Substitutions in a minibinder against an Hpt domain-containing protein

The target, an Hpt domain-containing protein from Georgenia: MNEGALDRSQLSGLVEQVGVQATAGMVDRFIEMVPARLSRLRLAVVTGEDLRDVSLSLGCSAQMLGAHALADAATRCRTEHGAAAERALAEVEALAGPTCHALRGARAALSGR

The starting binder, 87 residues long: MIDYDAIDFDEFDLEEAQDAILDDMAENFGRAFKFAVAVGKSGSADAVVRKIARAKAKGKIPRSQRLLMEDLSSLLEVIRDFARRRR

Predicted starting complex, target first:
């Protein structure tokens, strides 16, 4: 199991605060938005435009759900520059699939599946 | 540090609060969630979502905050159903 991709205890904390249905909805919305945010992040790293907005959007959303590695990589896209920022972008792109896979599994577990 | 549970949403000016909320989110990822929960608990989620939509239509959302405000609106929509069931 890819424990670095998802902190499942944070999802349990969300369930305690807002219930299973709201938490599942948050996961669903994140998975749906990820492809668009990745595309925007790549453009933002290359052009420098909208970089803070895009990196915070993806990073804050990921952190809320316990996807700390993805959130940290997204943050480094805006705090690093040059080759380091490009490596952070590659890391975000590499983590997105495993992160969404882990979120789908955690979401299924919330439903008793 | 913003105390989202203390906000009077009848007097709340979302346009004035946008930068403070976004800066708080950048420093503490849990704060956007706390804001959304507080709005939902007050029964104000639909009103705040409409305020965001109106600000967007008027071109008053800075480009640097556009996606973050979309994310906040989406979060409020998810949480409002939770708050309705608990009221």
């Amino acid at each position: 199991m890819n424990e670095g991709a998802l902190d499942r205890s944070q999802l349990s904390g969300l369930v305690e605060q807002v219930g299973v249905q709201a938490t599942a909805g948050m996961v669903d919305r994140f998975i749906e938005m990820v492809p668009a945010r990745l595309s925007r992040l790549r453009l933002a790293v290359v052009t420098g435009e909208d970089l803070r907005d895009v990196s915070l959007s993806l990073g804050c959303s990921a952190q809320m759900l316990g996807a700390h590695a993805l959130a940290d990589a997204a943050t480094r896209c805006r705090t690093e520059h040059g080759a380091a920022a490009e490596r952070a972008l590659a890391e975000v792109e590499a983590l997105a699939g495993p992160t969404c896979h882990a979120l789908r599994g955690a979401r299924a577990a919330l439903s008793g599946r | 540090m913003i105390d989202y549970d203390a906000i009077d949403f009848d007097e709340f000016d979302l346009e004035e609060a946008q930068d403070a909320i976004l800066d708080d989110m950048a420093e503490n990822f849990g704060r956007a969630f706390k804001f959304a929960v507080a709005v939902g608990k007050s029964g104000s989620a639909d009103a705040v979502v409409r305020k965001i939509a109106r600000a967007k239509a008027k071109g008053k959302i800075p480009r640097s905050q556009r996606l973050l405000m979309e994310d906040l609106s989406s979060l409020l929509e998810v949480i409002r159903d939770f708050a309705r069931r608990r009221r």

The site is a mostly helical face of the target. It offers nonpolar side chains, including L14, M26, M33, L56 and M64, alongside charged ones such as R29, R37, R52 and D53. The binder meets it with helices 1, 2 and 4 and the loop before helix 4.

All structures and outcomes here are computational predictions, judged at the interface, and none is measured. Each variant carries one or two substitutions in the binder and is compared with the reference, the best design so far.

1. D to K at position 71, in helix 4, makes predicted affinity fall steeply. In the reference, the aspartate forms a salt bridge with target R37 and a hydrogen bond with target S57. The variant cannot be placed reliably on the target. A likely reason is that lysine removes the salt bridge and brings a positive charge next to the arginine.

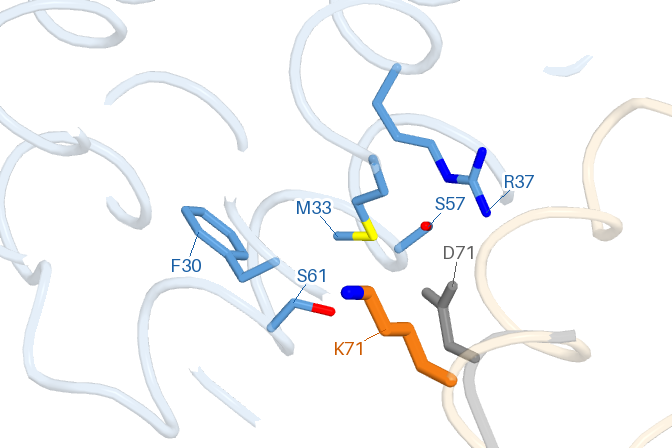
D to K at position 71, laid onto the reference pose, with the old side chain gray, the new one orange and target F30, M33, R37, S57 and S61 blue. Each close-up shows one of several predicted models, with close polar atoms joined by dashes; the text follows the consensus of the predictions, so the two can differ.

2. With L to V at position 22 and D to R at position 71, predicted affinity falls far below the reference. Binder L22, in helix 1, has no steady contact to lose, whereas D71 again gives up its polar partners, and no dependable binding mode emerges. Since lysine alone has a similar effect, the charge reversal is the probable cause.

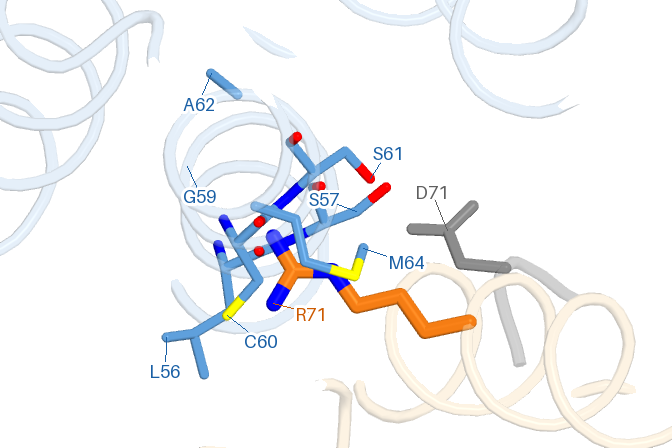
D to R at position 71, laid onto the reference pose near target L56, S57, C60, S61 and M64.

3. This variant combines L to N at position 67 with E to D at position 70, and predicted affinity falls. In the reference's helix 4, L67 lies against target R37, R40, D53 and V54, while E70 pairs with target R37. The new contacts are uncertain. Asparagine offers less nonpolar surface and aspartate has a shorter reach, so either could be responsible.

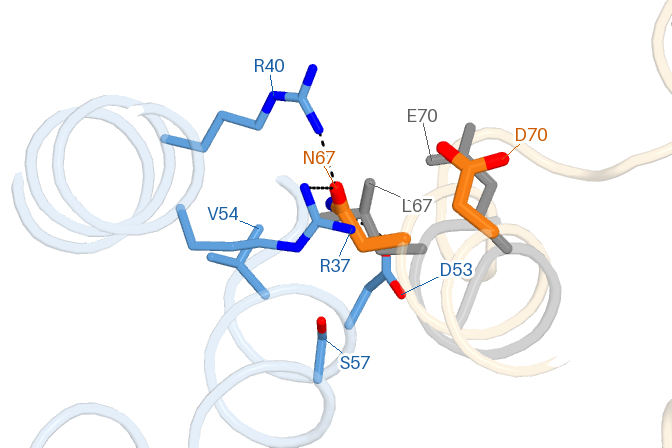
L to N at position 67 and E to D at position 70, with target R37, R40, D53, V54 and S57.

4. F to W at position 33 and R to T at position 85 leave predicted affinity about the same. In helix 2, tryptophan keeps the phenylalanine's contacts with target L14, Q17 and M64 but loses V18 and M26. In helix 4, threonine hydrogen-bonds to target Q21, which arginine only grazes. These changes may offset each other, or both may matter little.

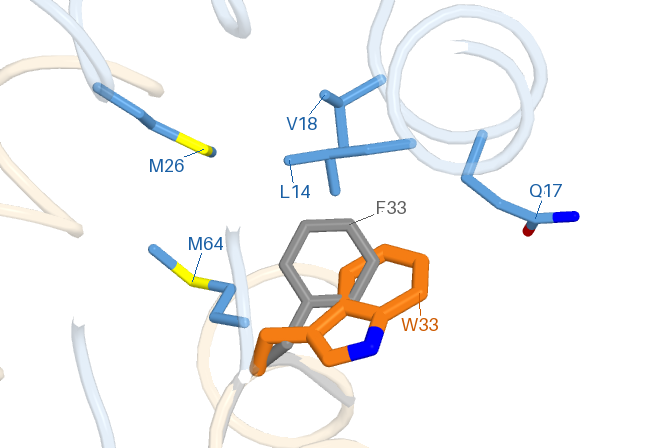
F to W at position 33, among target L14, Q17, V18, M26 and M64.

5. When F to L at position 29 accompanies L to E at position 67, predicted affinity falls. Binder F29, in helix 2, normally rests on target G59, C60 and Q63, but the variant's placement is too uncertain to read contacts from. Glutamate at 67 would put a negative charge beside target D53, a plausible penalty, although this pair does not isolate it.

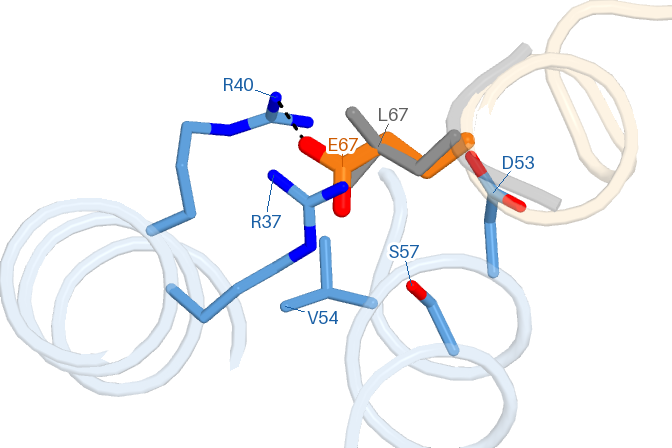
L to E at position 67, with target R37, R40, D53, V54 and S57.

6. After R to E at position 63, predicted affinity is essentially unchanged. This loop residue loses its salt bridges with target E49 and D50 and merely brushes target D53, while helix 2 gains some contacts and sheds others. Compared with position 71, this charge reversal costs little, perhaps because salt bridges between loops are flexible and readily replaced by water.

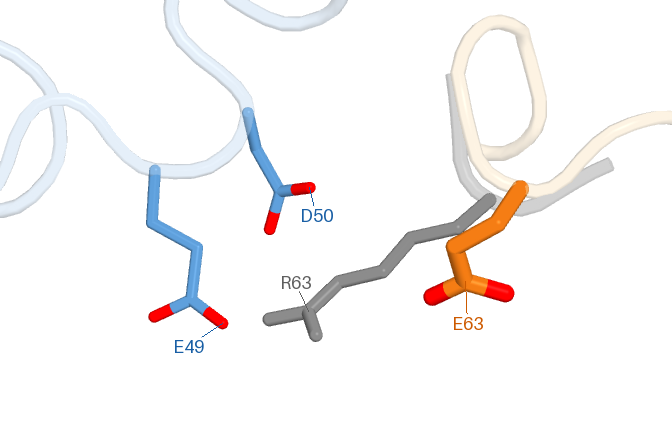
R to E at position 63, beside target E49 and D50.

7. L to F at position 75, in helix 4, makes predicted affinity rise. Leucine touches target M26 and M64; phenylalanine keeps both and reaches target M33 and S61. Flexible methionine side chains fit well around aromatic rings, so the larger residue probably fills this space better. Elsewhere, binder F29, V37 and D71 gain contacts and F33 loses some. This variant becomes the reference.

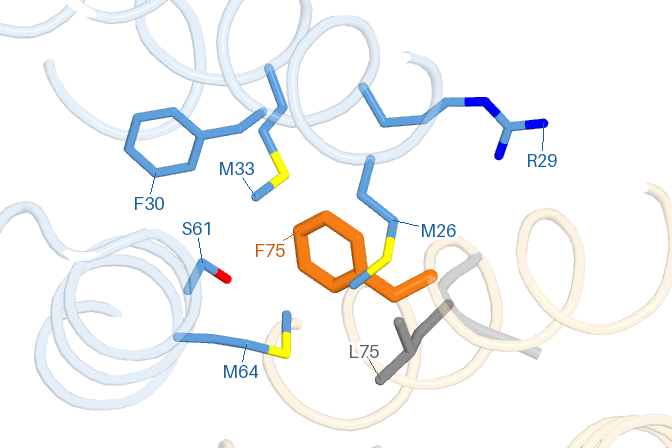
L to F at position 75, among target M26, R29, F30, M33, S61 and M64.

8. With F to L at position 29 and A to V at position 36, predicted affinity rises sharply. Leucine retains target G59, Q63 and A71 but lets go of C60 and T75. Valine meets target M64 as alanine does, with more nonpolar surface to offer, and binder A26 gains a backbone hydrogen bond to target R78. Helix 2 may sit more snugly, though neither substitution can take the credit alone. Both enter the reference, and L29's presence here points to the glutamate as the trouble in variant 5.

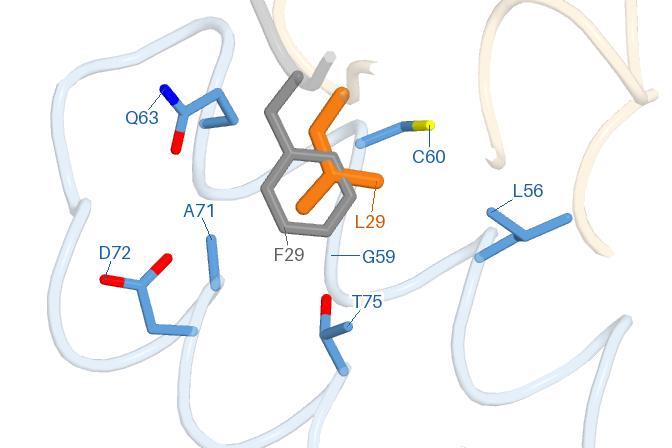
F to L at position 29, with target G59, C60, Q63, A71 and T75.

9. F to M at position 33 leaves predicted affinity level with the reference. Methionine touches target L14 and M64 just as phenylalanine does, which suggests that this contact does not need an aromatic ring. The reference keeps F33.

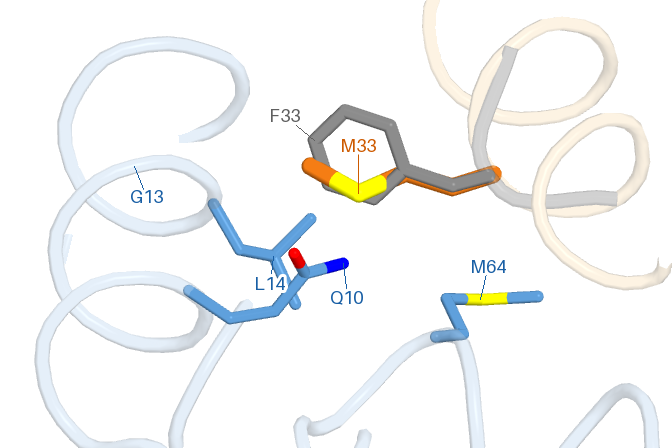
F to M at position 33, near target Q10, G13, L14 and M64.

10. For K to E at position 41 together with F to S at position 82, predicted affinity holds steady. Either residue at 41, in helix 2, only skims target Q17. Serine at 82, in helix 4, keeps the contacts with target Q21 and A22 and adds a hydrogen bond to the A22 backbone, which may compensate for the lost ring. Neither substitution is kept.

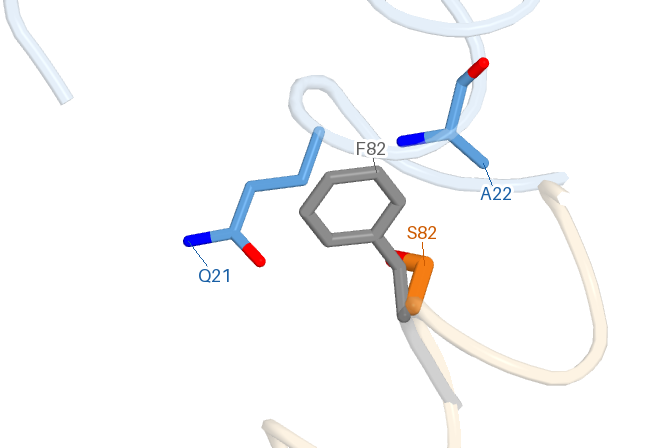
F to S at position 82, beside target Q21 and A22.

11. This variant pairs L to V at position 22 with F to V at position 82, and predicted affinity rises. Position 22 stays at the fringe of target R52 and L56, and position 82 still meets target Q21 and A22. Binder F33 picks up target Q10, while binder I79 loses target V18. These small shifts do not explain the gain. Both valines are carried into the new reference.

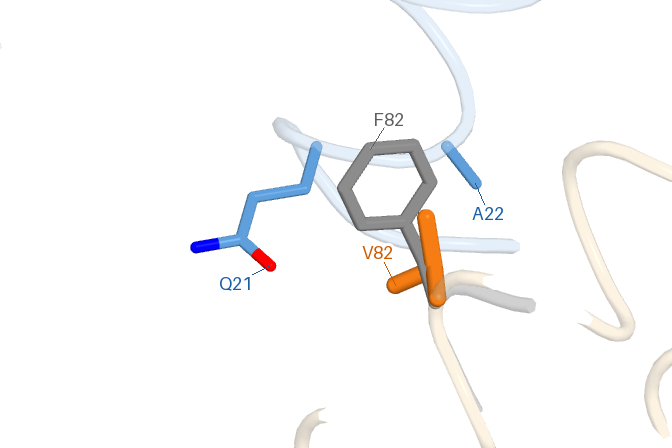
F to V at position 82, beside target Q21 and A22.

12. Following L to F at position 67 and D to R at position 71, predicted affinity falls a long way. In the reference, D71 touches target M33, pairs with R37 and hydrogen-bonds to S57 and S61. The variant has no trustworthy bound arrangement. The phenylalanine's effect cannot be separated out, but the result matches the earlier variants with a positive charge at 71.

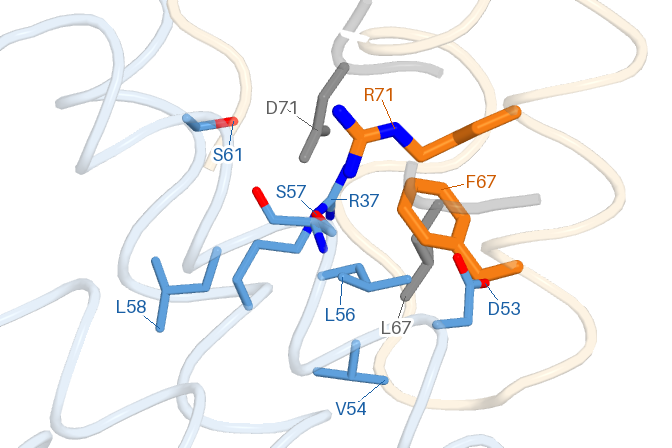
L to F at position 67 and D to R at position 71, laid onto the reference pose near target R37, D53, V54, S57 and S61.

13. F to T at position 33 makes no appreciable difference to predicted affinity. Threonine loses target Q10 and L14 and retains only M64. Tryptophan, methionine and threonine are all tolerated here, so the wider reach of a large side chain seems to add little.

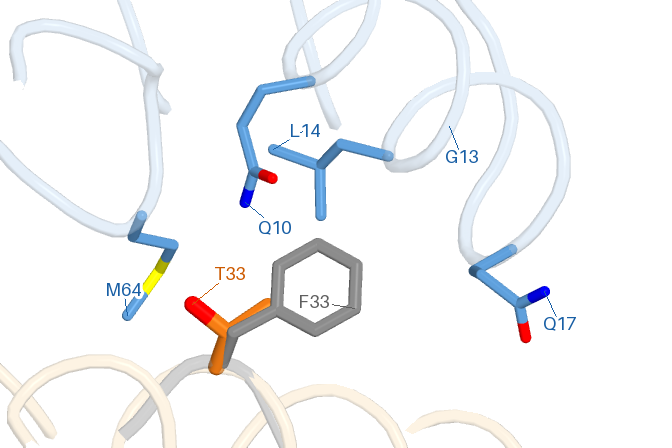
F to T at position 33, with target Q10, G13, L14, Q17 and M64.

14. With A to Y at position 26 and L to Y at position 67, predicted affinity stays about where it is. In helix 1, Y26 lies against target R52, L56 and R78 but lacks alanine's backbone hydrogen bond. Y67 keeps leucine's partners, reaches target D50 and adds hydrogen bonds to target R40 and S57. Unlike asparagine or glutamate, tyrosine presumably preserves the nonpolar packing at 67. The extra contacts bring no net benefit, and the reference stands.

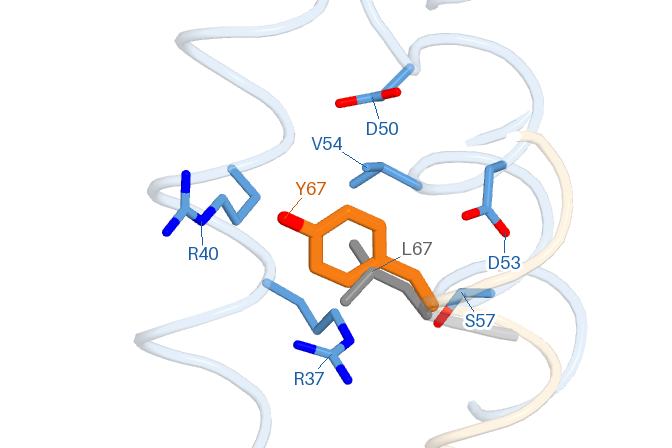
L to Y at position 67, among target R37, R40, D50, D53, V54 and S57.

15. M to L at position 25, in helix 1, gives much the same predicted affinity. Both side chains rest against target C60, as is reasonable for nonpolar residues of similar size. Binder F33 gains contacts with target G13 and Q17, to no evident effect.

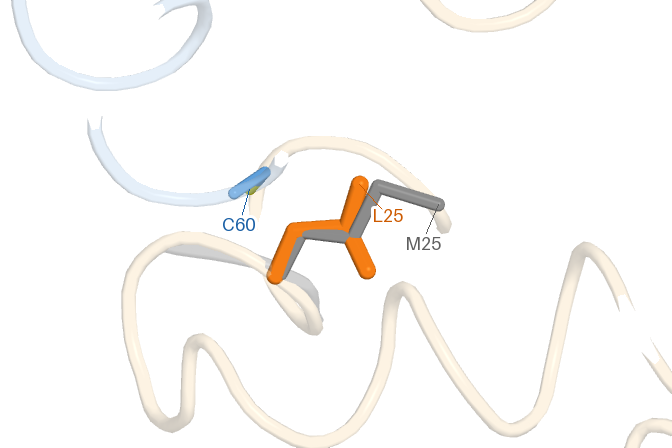
M to L at position 25, next to target C60.

16. When V to Y at position 22 joins R to H at position 86, predicted affinity hardly moves. Both original residues are marginal to the interface. Tyrosine now reaches target R52, D53 and L56 and hydrogen-bonds to D53, while histidine, in helix 4, hydrogen-bonds to target Q21. Binder M25, F33 and L67 lose contact with target C60, Q10 and R37 respectively, which may cancel the gains.

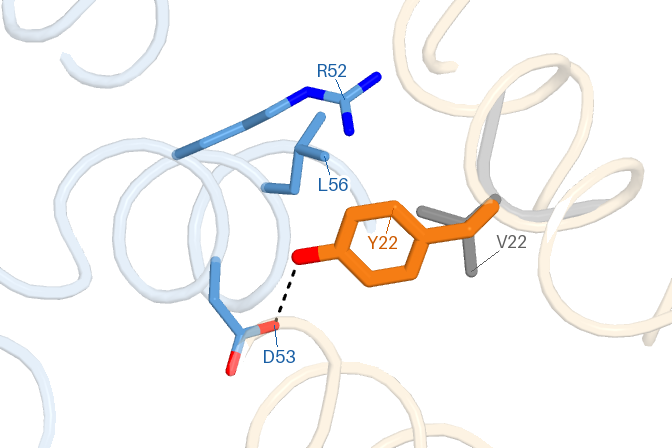
V to Y at position 22, with target R52, D53 and L56.

17. L to R at position 29 and Q to E at position 65 produce no clear change in predicted affinity. Arginine trades leucine's contacts with target G59, Q63 and A71 for a salt bridge with target D72, which may make up for the lost packing. Loop position 65 remains only lightly in touch with target D53.

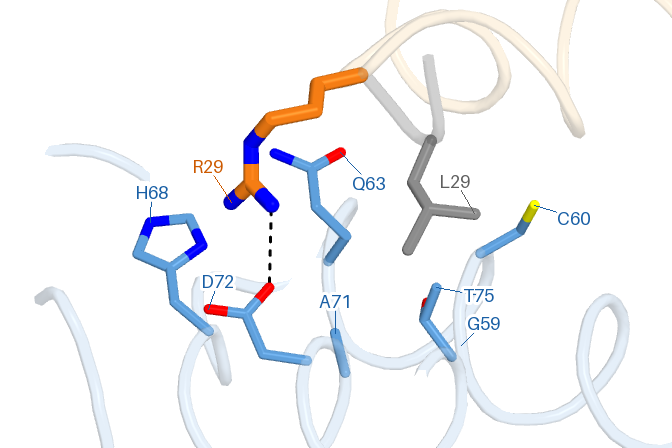
L to R at position 29, near target G59, Q63, A71 and D72.

18. With L to I at position 29 and S to N at position 74, predicted affinity is on a par with the reference. Isoleucine keeps leucine's partners and adds target C60. Asparagine, in helix 4, retains the backbone hydrogen bond to target R29 but loses the one from serine's side chain. Binder R63 also loses its salt bridge with target E49. The exchanges appear tolerable, and neither is carried forward.

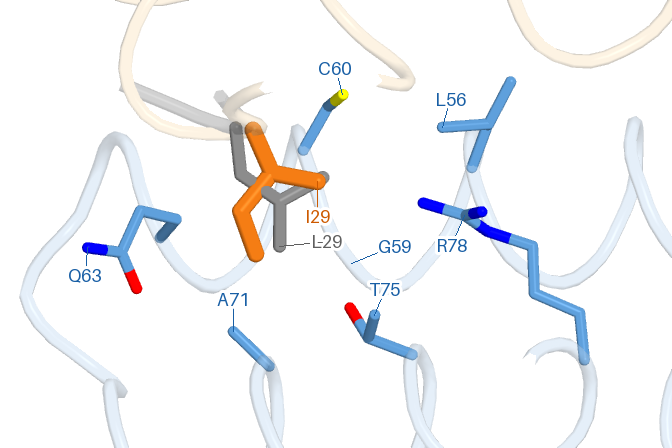
L to I at position 29, with target L56, G59, C60, Q63 and A71.

The best design is variant 11, whose predicted affinity is far above that of the start. It carries L to V at position 22, F to L at position 29, A to V at position 36, L to F at position 75 and F to V at position 82.

Its sequence: MIDYDAIDFDEFDLEEAQDAIVDDMAENLGRAFKFVVAVGKSGSADAVVRKIARAKAKGKIPRSQRLLMEDLSSFLEVIRDVARRRR

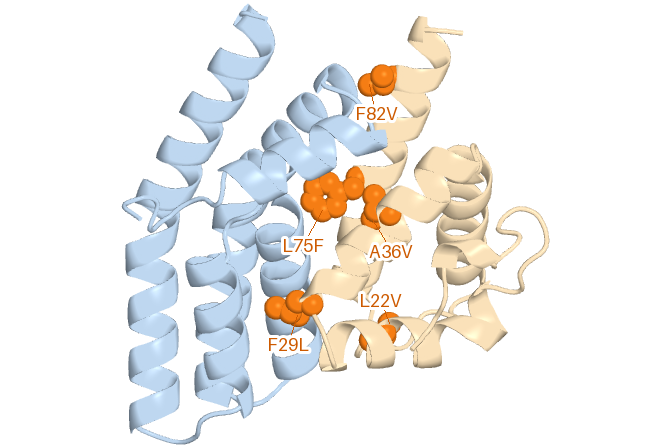
The final complex, with the target pale blue, the binder pale orange and the side chains that differ from the start shown as orange spheres.

The predictions favor a binder anchored by helix 4. They favor aspartate at 71, facing target R37, S57 and S61, and phenylalanine at 75, among target M26, M33 and M64. Position 67 appears to need substantial nonpolar surface, from leucine or tyrosine, against target R37, R40 and V54. Binder D23, E70 and E77 pair with target arginines, though their individual contributions are untested.

In helix 2, the predictions favor leucine at 29 together with valine at 36, facing target Q63 and M64, although variants with isoleucine or arginine at 29 do about as well. Valines at binder positions 22 and 82 are likewise favored as a pair. Binder positions 25, 33 and 63 tolerate the substitutions tried, and extra contacts at the margins do not by themselves raise predicted affinity. The clearest thing to avoid is a positive charge at 71, followed, on the weaker evidence of paired substitutions, by a small polar or acidic side chain at 67.